Q: What is the target, and what are we starting from? Here are the two chains.

Target: MSVMETREIKQYIPHRYPFLLVDRVIAMEKHKSLIAIKNITANEPFFMGHFPVRPIMPGVLIIESLAQSAGILIVKSLNLPEYHKEIYFFAGVDNARFKRIVEPGDQLVLEIKVLKSGRLWKFEGEAKVEGKLACRAEFITIKDK

Starting binder: GKELRDKFFSVIFGLGPLPPETRRSILALLNLPPGQAFFERMRDLLIDIRENDPETYQEMLDFFSPEGAAVIREVVEEN

The predicted pose of the binder on its target:
């Protein structure tokens, strides 16, 4: 059972195909944490170039999935309305670790924890496949205006 | 110029640990017009934050290594 499905997610963040990298939110505690998922299929457009011989999800796009998940947590924590116009810039990543290759058939489980909120938000993000860590990173966003 | 913008992208997007050829390829993409526009908007935002919300500015600097923070300061000081 999901807390937010793709249609609802699209009402709160502006990302669209082929750059919408979160399928569903499955758990959320406003101001604290969120768990989302992205199913990685053979049809993902980034596999066209990465790599023709072997489809491997680029690590930077795993971090992007975590960042979009954090964006959802921000807008829901602040009770922003559907189709709001607030902009939160991705403003830095640190301590990124990539432990496992992500490939077609995997479901990314995207776990977000708020470390600090304000005009600047700081997050810890973990992406897991079958309960095993694929990526861990810390990152920040800063509100435009 | 381009050299400072490349350093900024490397700090913001965490490109330092990447193999050099991969980093160069990513920087080439980031230097296309949309990435240049992102750099300019972020620089203007950071200047505004430094002037009007110095606590947030310091929180941002504290997130980065000393070397990364120095790049951020240089971007803000290079009008």
């Amino acid at each position: 059972m999901s807390v937010m499905e793709t249609r609802e997610i699209k009402q709160y963040i502006p990302h669209r195909y082929p750059f919408l990298l979160v399928d569903r939110v499955i758990a959320m505690e406003k101001h604290k944490s969120l768990i989302a998922i992205k199913n990685i299929t053979a049809n993902e457009p980034f596999f066209m170039g990465h790599f023709p011989v072997r489809p491997i999800m680029p690590g930077v796009l795993i971090i992007e999935s975590l960042a979009q998940s954090a964006g959802i947590l921000i807008v829901k924590s602040l009770n922003l309305p559907e189709y709001h116009k607030e902009i939160y810039f991705f403003a830095g990543v640190d301590n990124a670790r990539f432990k496992r290759i992500v490939e077609p058939g995997d479901q990314l489980v995207l776990e977000i924890k708020v470390l600090k909120s304000g005009r600047l938000w700081k997050f810890e993000g973990e992406a897991k496949v079958e309960g095993k860590l694929a990526c861990r990173a810390e990152f920040i966003t800063i509100k435009d205006k | 110029g381009k050299e400072l913008r490349d350093k900024f992208f490397s700090v913001i997007f965490g490109l330092g640990p990447l193999p050099p050829e991969t980093r160069r390829s990513i920087l080439a993409l980031l230097n296309l017009p949309p990435g240049q526009a992102f750099f300019e908007r972020m620089r203007d935002l950071l200047i505004d934050i430094r002037e009007n919300d110095p606590e947030t500015y310091q929180e941002m600097l504290d997130f980065f290594s000393p070397e990364g923070a120095a790049v951020i300061r240089e971007v803000v000081e290079e009008n």

A: The target is FabZ from Pseudomonadota, a 3-hydroxyacyl-[acyl-carrier-protein] dehydratase of bacterial fatty acid synthesis. The binder is a helical minibinder of 79 residues. The structures and binding effects described here are computed, and none has been measured.

Q: Where does the binder sit?

A: Mainly across the target's strands, along F89 to D94 and E138 to I142. Charged target residues, including K116, R119 and D144, border this patch.

Q: The first trial changes the binder's F to H at position 38. What happens?

A: F38, in helix 3, rests against the target's F89. With histidine, the design is predicted to bind more weakly, and its placement on the target becomes uncertain. A smaller, more polar ring is probably a poorer partner for F89. F38 stays.

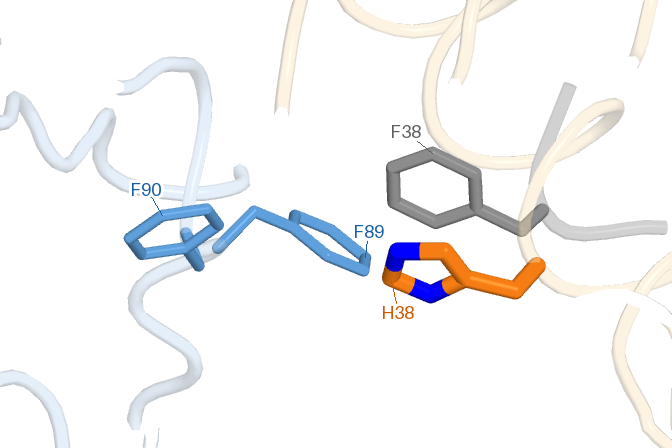
F to H at position 38 near the target's F89 and F90, with the old side chain gray, the new one orange and target residues blue. Each close-up shows one of several predicted models, with close polar atoms joined by dashes; the description keeps to bonds found in a majority of the models.

Q: What about I to L at position 49?

A: I49, also in helix 3, lies against the target's R119. Predicted binding is improved, and this becomes the best design so far. Leucine touches both R119 and the target's I142, perhaps because it branches farther from the backbone. The binder's D53 also gains a salt bridge with R119, while its L45 loses contact with the target's D144.

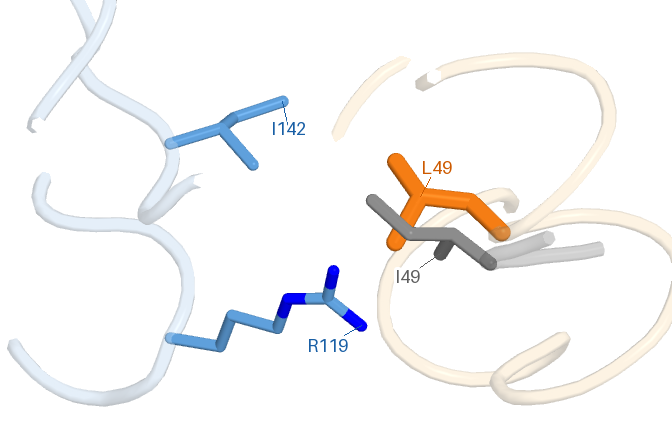
I to L at position 49, with the target's R119 and I142.

Q: And E to K at position 59, together with F to M at position 64?

A: E59, in helix 4, forms a salt bridge with the target's K116, and the loop residue F64 covers the target's G92 and I140. Computed binding goes down sharply, with no reliable binding arrangement, so neither mutation is kept. Facing one lysine with another is a plausible cause, but the loss of the ring could also matter.

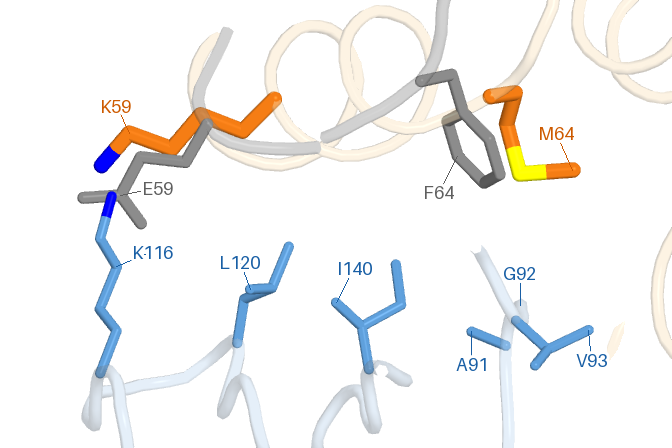
E to K at position 59 and F to M at position 64, near the target's K116, G92 and I140.

Q: Next come F to Y at position 13 and F to H at position 63.

A: F13, in helix 1, touches the target's F90. F63, in helix 4, nestles among the target's G92, V93, D94, K122, E138, F139 and I140. The pair is expected to hurt badly and is dropped. The binder no longer has a clear position. Both mutations add polarity where rings meet the target, and either could be responsible.

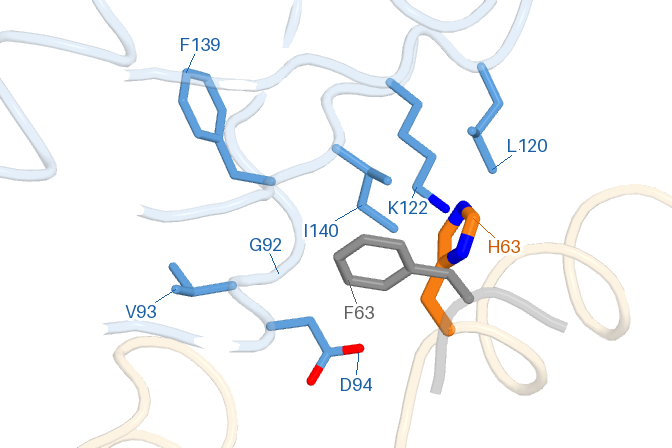
F to H at position 63, with target residues including G92, V93, F139 and I140.

Q: How does F to D at position 38 fare?

A: This again replaces the ring beside the target's F89. Predicted binding is reduced, so F38 remains. Aspartate makes no lasting contact, although the binder's I26 and T56 now reach the target's V60 and L120, respectively. Together with the histidine result, this suggests that F89 prefers a large nonpolar neighbor.

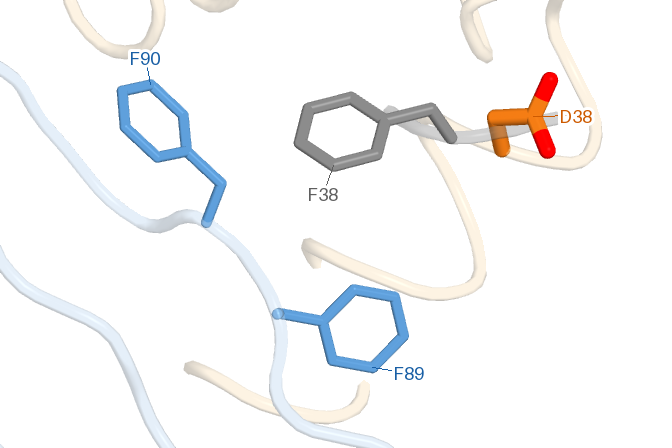
F to D at position 38, beside the target's F89 and F90.

Q: What follows from T to E at position 22 and D to E at position 48?

A: T22, in helix 2, has no persistent contact with the target, while D48, in helix 3, forms a salt bridge with the target's R119. The design is predicted to bind more tightly, and both mutations carry forward. E22 forms no firm contact either, and E48 keeps the bridge. Its extra length may ease the pairing, but this trial cannot divide the credit.

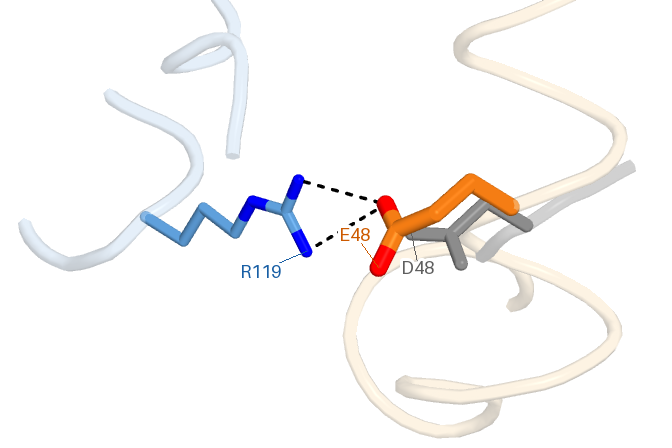
D to E at position 48, with the target's R119.

Q: Suppose the only mutation is F to H at position 64?

A: F64 lies over the target's G92 and I140. Computed binding goes up, and H64 joins the best design so far. In place of those contacts, histidine makes a hydrogen bond to the backbone of the target's A91. It likely satisfies an exposed polar group on the strand, which phenylalanine cannot do.

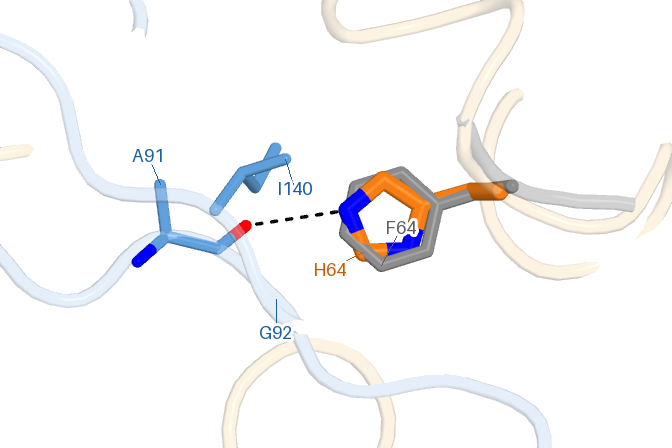
F to H at position 64, with the target's A91, G92 and I140.

Q: What does L to I at position 45 do?

A: L45, in helix 3, now sits against the target's F89 and I142. The swap is expected to hurt, and leucine is retained. Isoleucine keeps F89 but trades I142 for the target's D144. Its branching seems to exchange a well-matched nonpolar partner for a charged one.

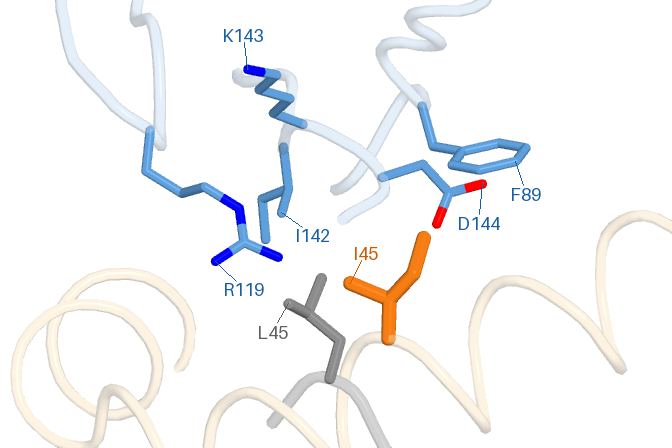
L to I at position 45, with target residues including F89, I142 and D144.

Q: Then take E to F at position 22 with D to N at position 53.

A: E22 only grazes the target's H50, and D53, in a loop, has its salt bridge with the target's R119. This design is predicted to bind more weakly and is set aside. F22 settles against H50 and the binder's T56 reaches R119, but N53 hardly meets that arginine. Losing the charge pair may outweigh the new contacts, though the two mutations are not separated.

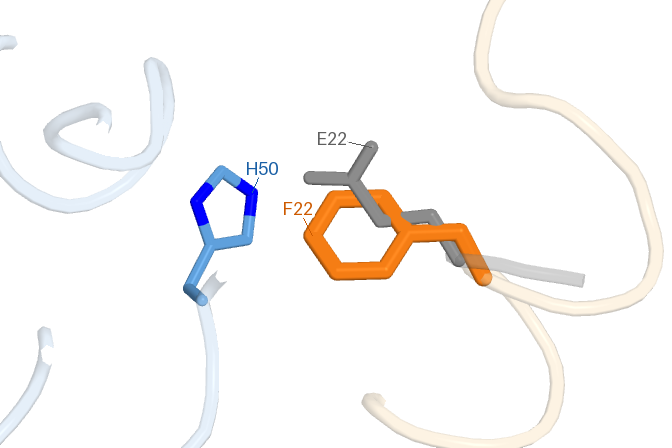
E to F at position 22, beside the target's H50.

Q: How about I to E at position 12?

A: I12, in helix 1, contacts the target's F90 and A91, and its backbone forms a hydrogen bond with that of the target's V93. Predicted binding is greatly reduced, so I12 stays. Glutamate keeps A91 and V93 and adds a hydrogen bond to the target's G92 backbone, but loses F90. The binder's M60 and H64 both lose their hold on A91. One new hydrogen bond apparently cannot repay the cost of a charge in this nonpolar spot.

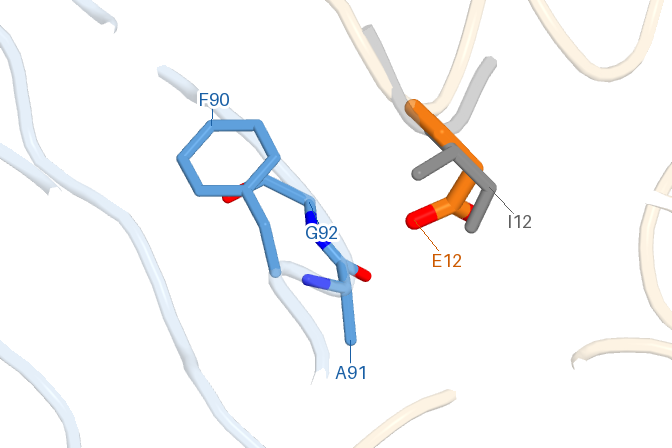
I to E at position 12, with the target's F90, A91 and G92.

Q: And L to V at position 18, plus F to W at position 63?

A: L18 is in a loop with no regular target contact, while F63 fills its niche between the target's G92 and I140. Computed binding goes down steeply, and both are discarded. V18 stays clear of the target and W63 touches the same residues as F63, so the contacts don't explain the drop. The larger ring might fit poorly, or valine might disturb the loop.

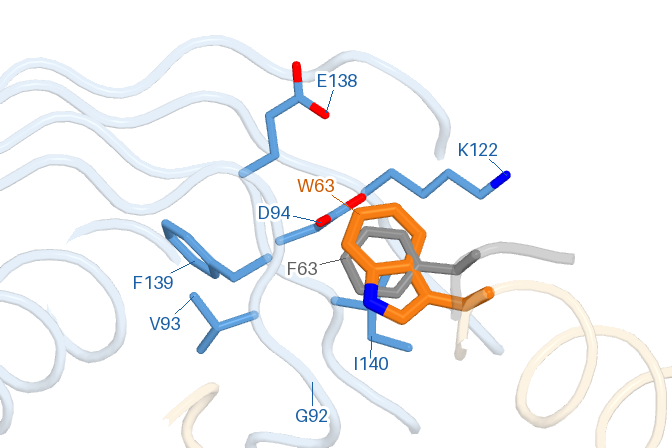
F to W at position 63, among the target's G92 to D94, K122 and E138 to I140.

Q: What happens with I to F at position 12 and M to V at position 60?

A: I12 holds the target's F90, A91 and V93 backbone. M60, in helix 4, touches the target's A91 and I142. The design is predicted to bind far more weakly, and neither mutation is kept. F12 retains only A91, while the binder's V60 keeps I142 and trades A91 for the target's I140. Both residues are still nonpolar, which points to shape, at either position or both.

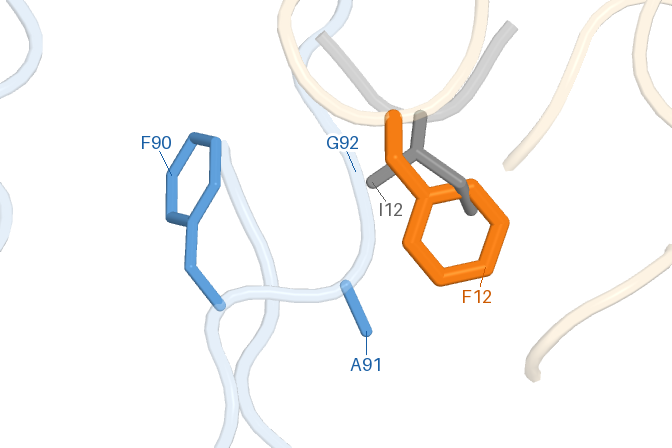
I to F at position 12, with the target's F90, A91 and G92.

Q: What about F to V at position 63, alone?

A: F63 spans the target's G92 to D94, K122 and E138 to I140. The mutation is expected to hurt a great deal and is not adopted. Valine reaches only I140, so it is probably too short to fill the space.

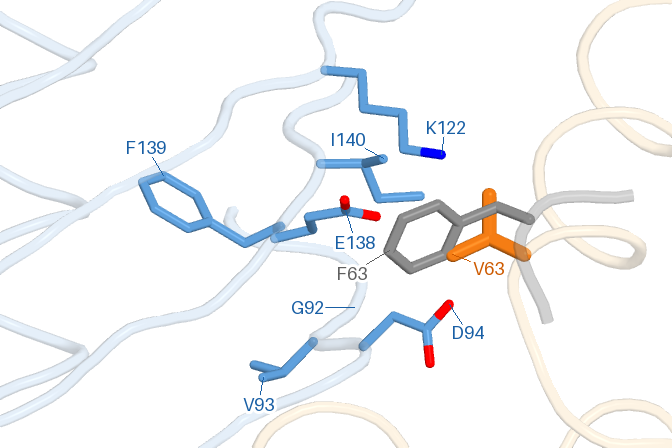
F to V at position 63, with target residues including G92, K122 and I140.

Q: And F to I at position 63?

A: The same ring, lying across both target strands, is replaced. Predicted binding is again much reduced, and no dependable placement emerges. Like valine, isoleucine is nonpolar but lacks the broad, flat face this niche seems to need. F63 remains.

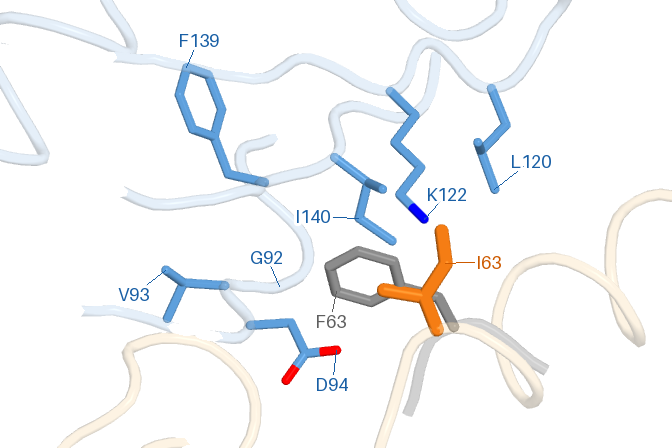
F to I at position 63, with target residues including G92, V93, F139 and I140.

Q: Now consider E to I at position 22 and E to L at position 48.

A: E22 brushes the target's H50, and E48 pairs with the target's R119. Computed binding goes down substantially, so both glutamates stay. I22 only skims the target's F51, and L48 scarcely reaches R119. The binder's T56 gains contact with R119, but its I12 loses the backbone bond to the target's V93. The missing salt bridge is a likely contributor, though position 22 may share the blame.

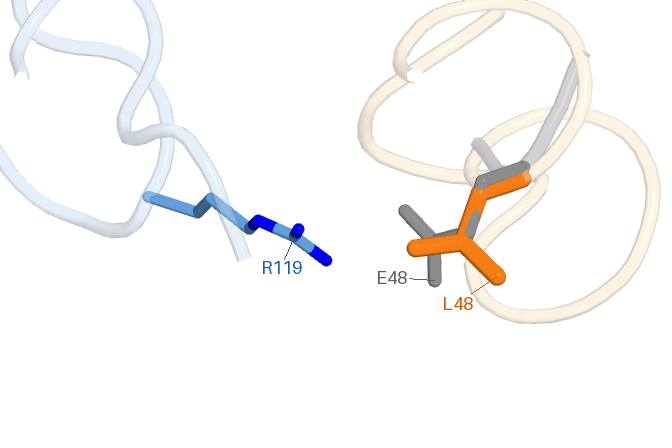
E to L at position 48, beside the target's R119.

Q: What of L to R at position 29 and Q to I at position 36?

A: Neither L29, in helix 2, nor Q36, in helix 3, makes sustained contact with the target. The design is predicted to bind more tightly and becomes the best design so far. The new residues make no such contact either, so the interface offers no explanation. One or both may act through the binder's own fold.

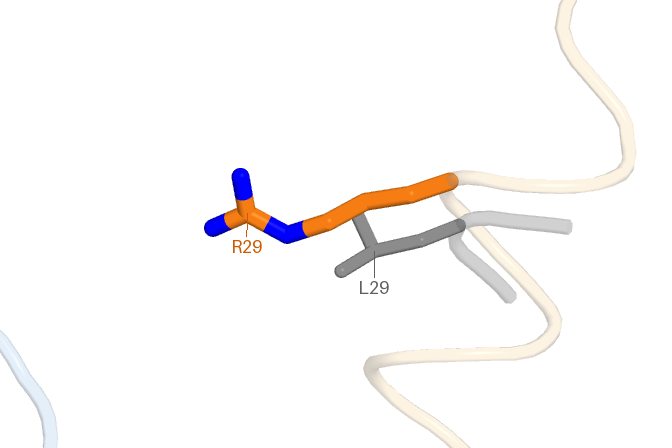
L to R at position 29, with no target residue close enough to be drawn.

Q: What if we make E to D at position 48 and H to F at position 64?

A: E48 bridges to the target's R119, and H64 bonds to the target's A91 backbone. Restoring the two starting residues is expected to hurt, so E48 and H64 stay. D48 keeps the salt bridge, while F64 returns to the target's G92 and I140 without the hydrogen bond. That agrees with the earlier gain from histidine alone, although the shorter acid may also count.

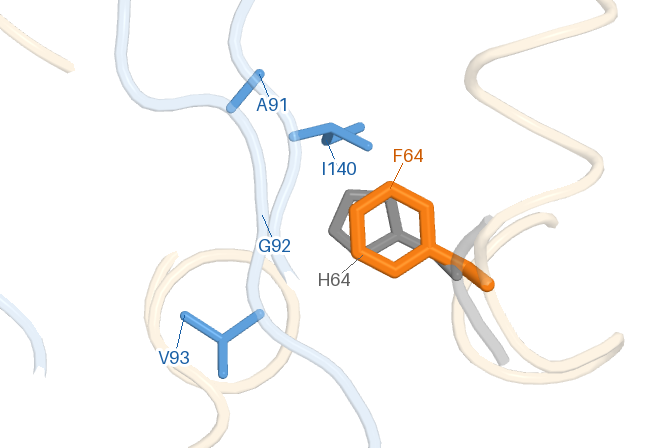
H to F at position 64, with the target's A91, G92, V93 and I140.

Q: And F to I at position 63, now that R29 and I36 are present?

A: F63 still has the same neighbors around the target's G92 and I140. The design is predicted to bind much more weakly and is not kept. Its position is once more unresolved, suggesting that the distant mutations cannot make up for the ring.

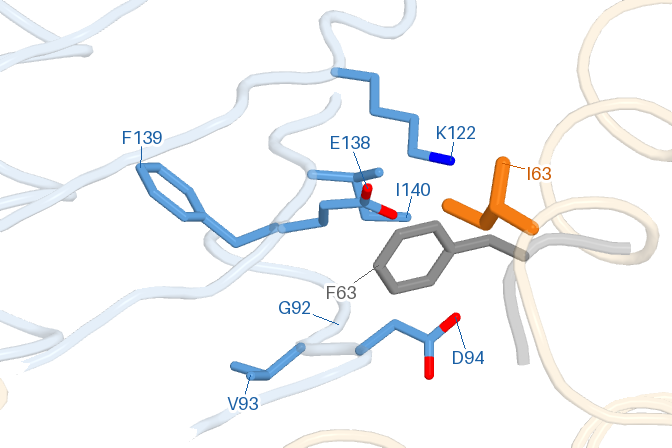
F to I at position 63, among the target's G92 to D94, K122 and E138 to I140.

Q: Which design is best overall?

A: The one carrying E22, R29, I36, E48, L49 and H64. It is predicted to bind far more tightly than the start, and its interface is modelled with confidence.

Final binder: GKELRDKFFSVIFGLGPLPPEERRSILARLNLPPGIAFFERMRDLLIELRENDPETYQEMLDFHSPEGAAVIREVVEEN

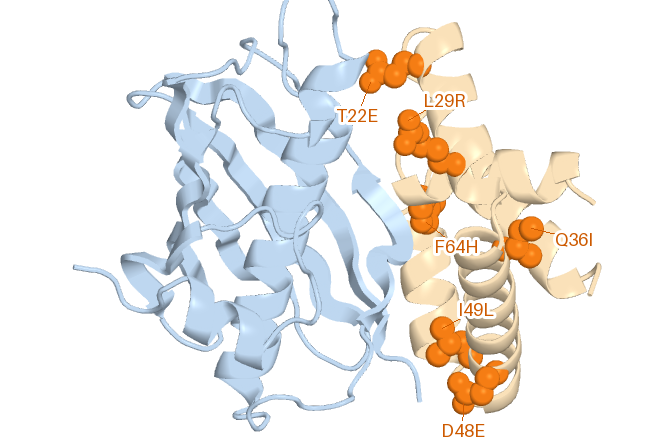
The final complex, with the target pale blue, the binder pale orange and side chains that differ from the start as orange spheres.

Q: So what does this target want from a binder?

A: The predictions favor a closely fitted nonpolar core over the target's strands. On the binder, that means phenylalanine at 63 across the G92 and I140 strands, isoleucine at 12 against F90 and A91, phenylalanine at 38 against F89, and leucines at 45 and 49 reaching I142. F13 and M60 complete the core, though each is changed only alongside another mutation.

Around it, the predictions favor histidine at 64 for the target's A91 backbone and, less certainly, acids at 48 and 53 facing R119 and at 59 facing K116. They argue against polar or charged residues at 12 and 38, smaller branched residues at 63, and removing those acids. Even leucine and isoleucine are not interchangeable here, so shape appears to matter as well as nonpolar character.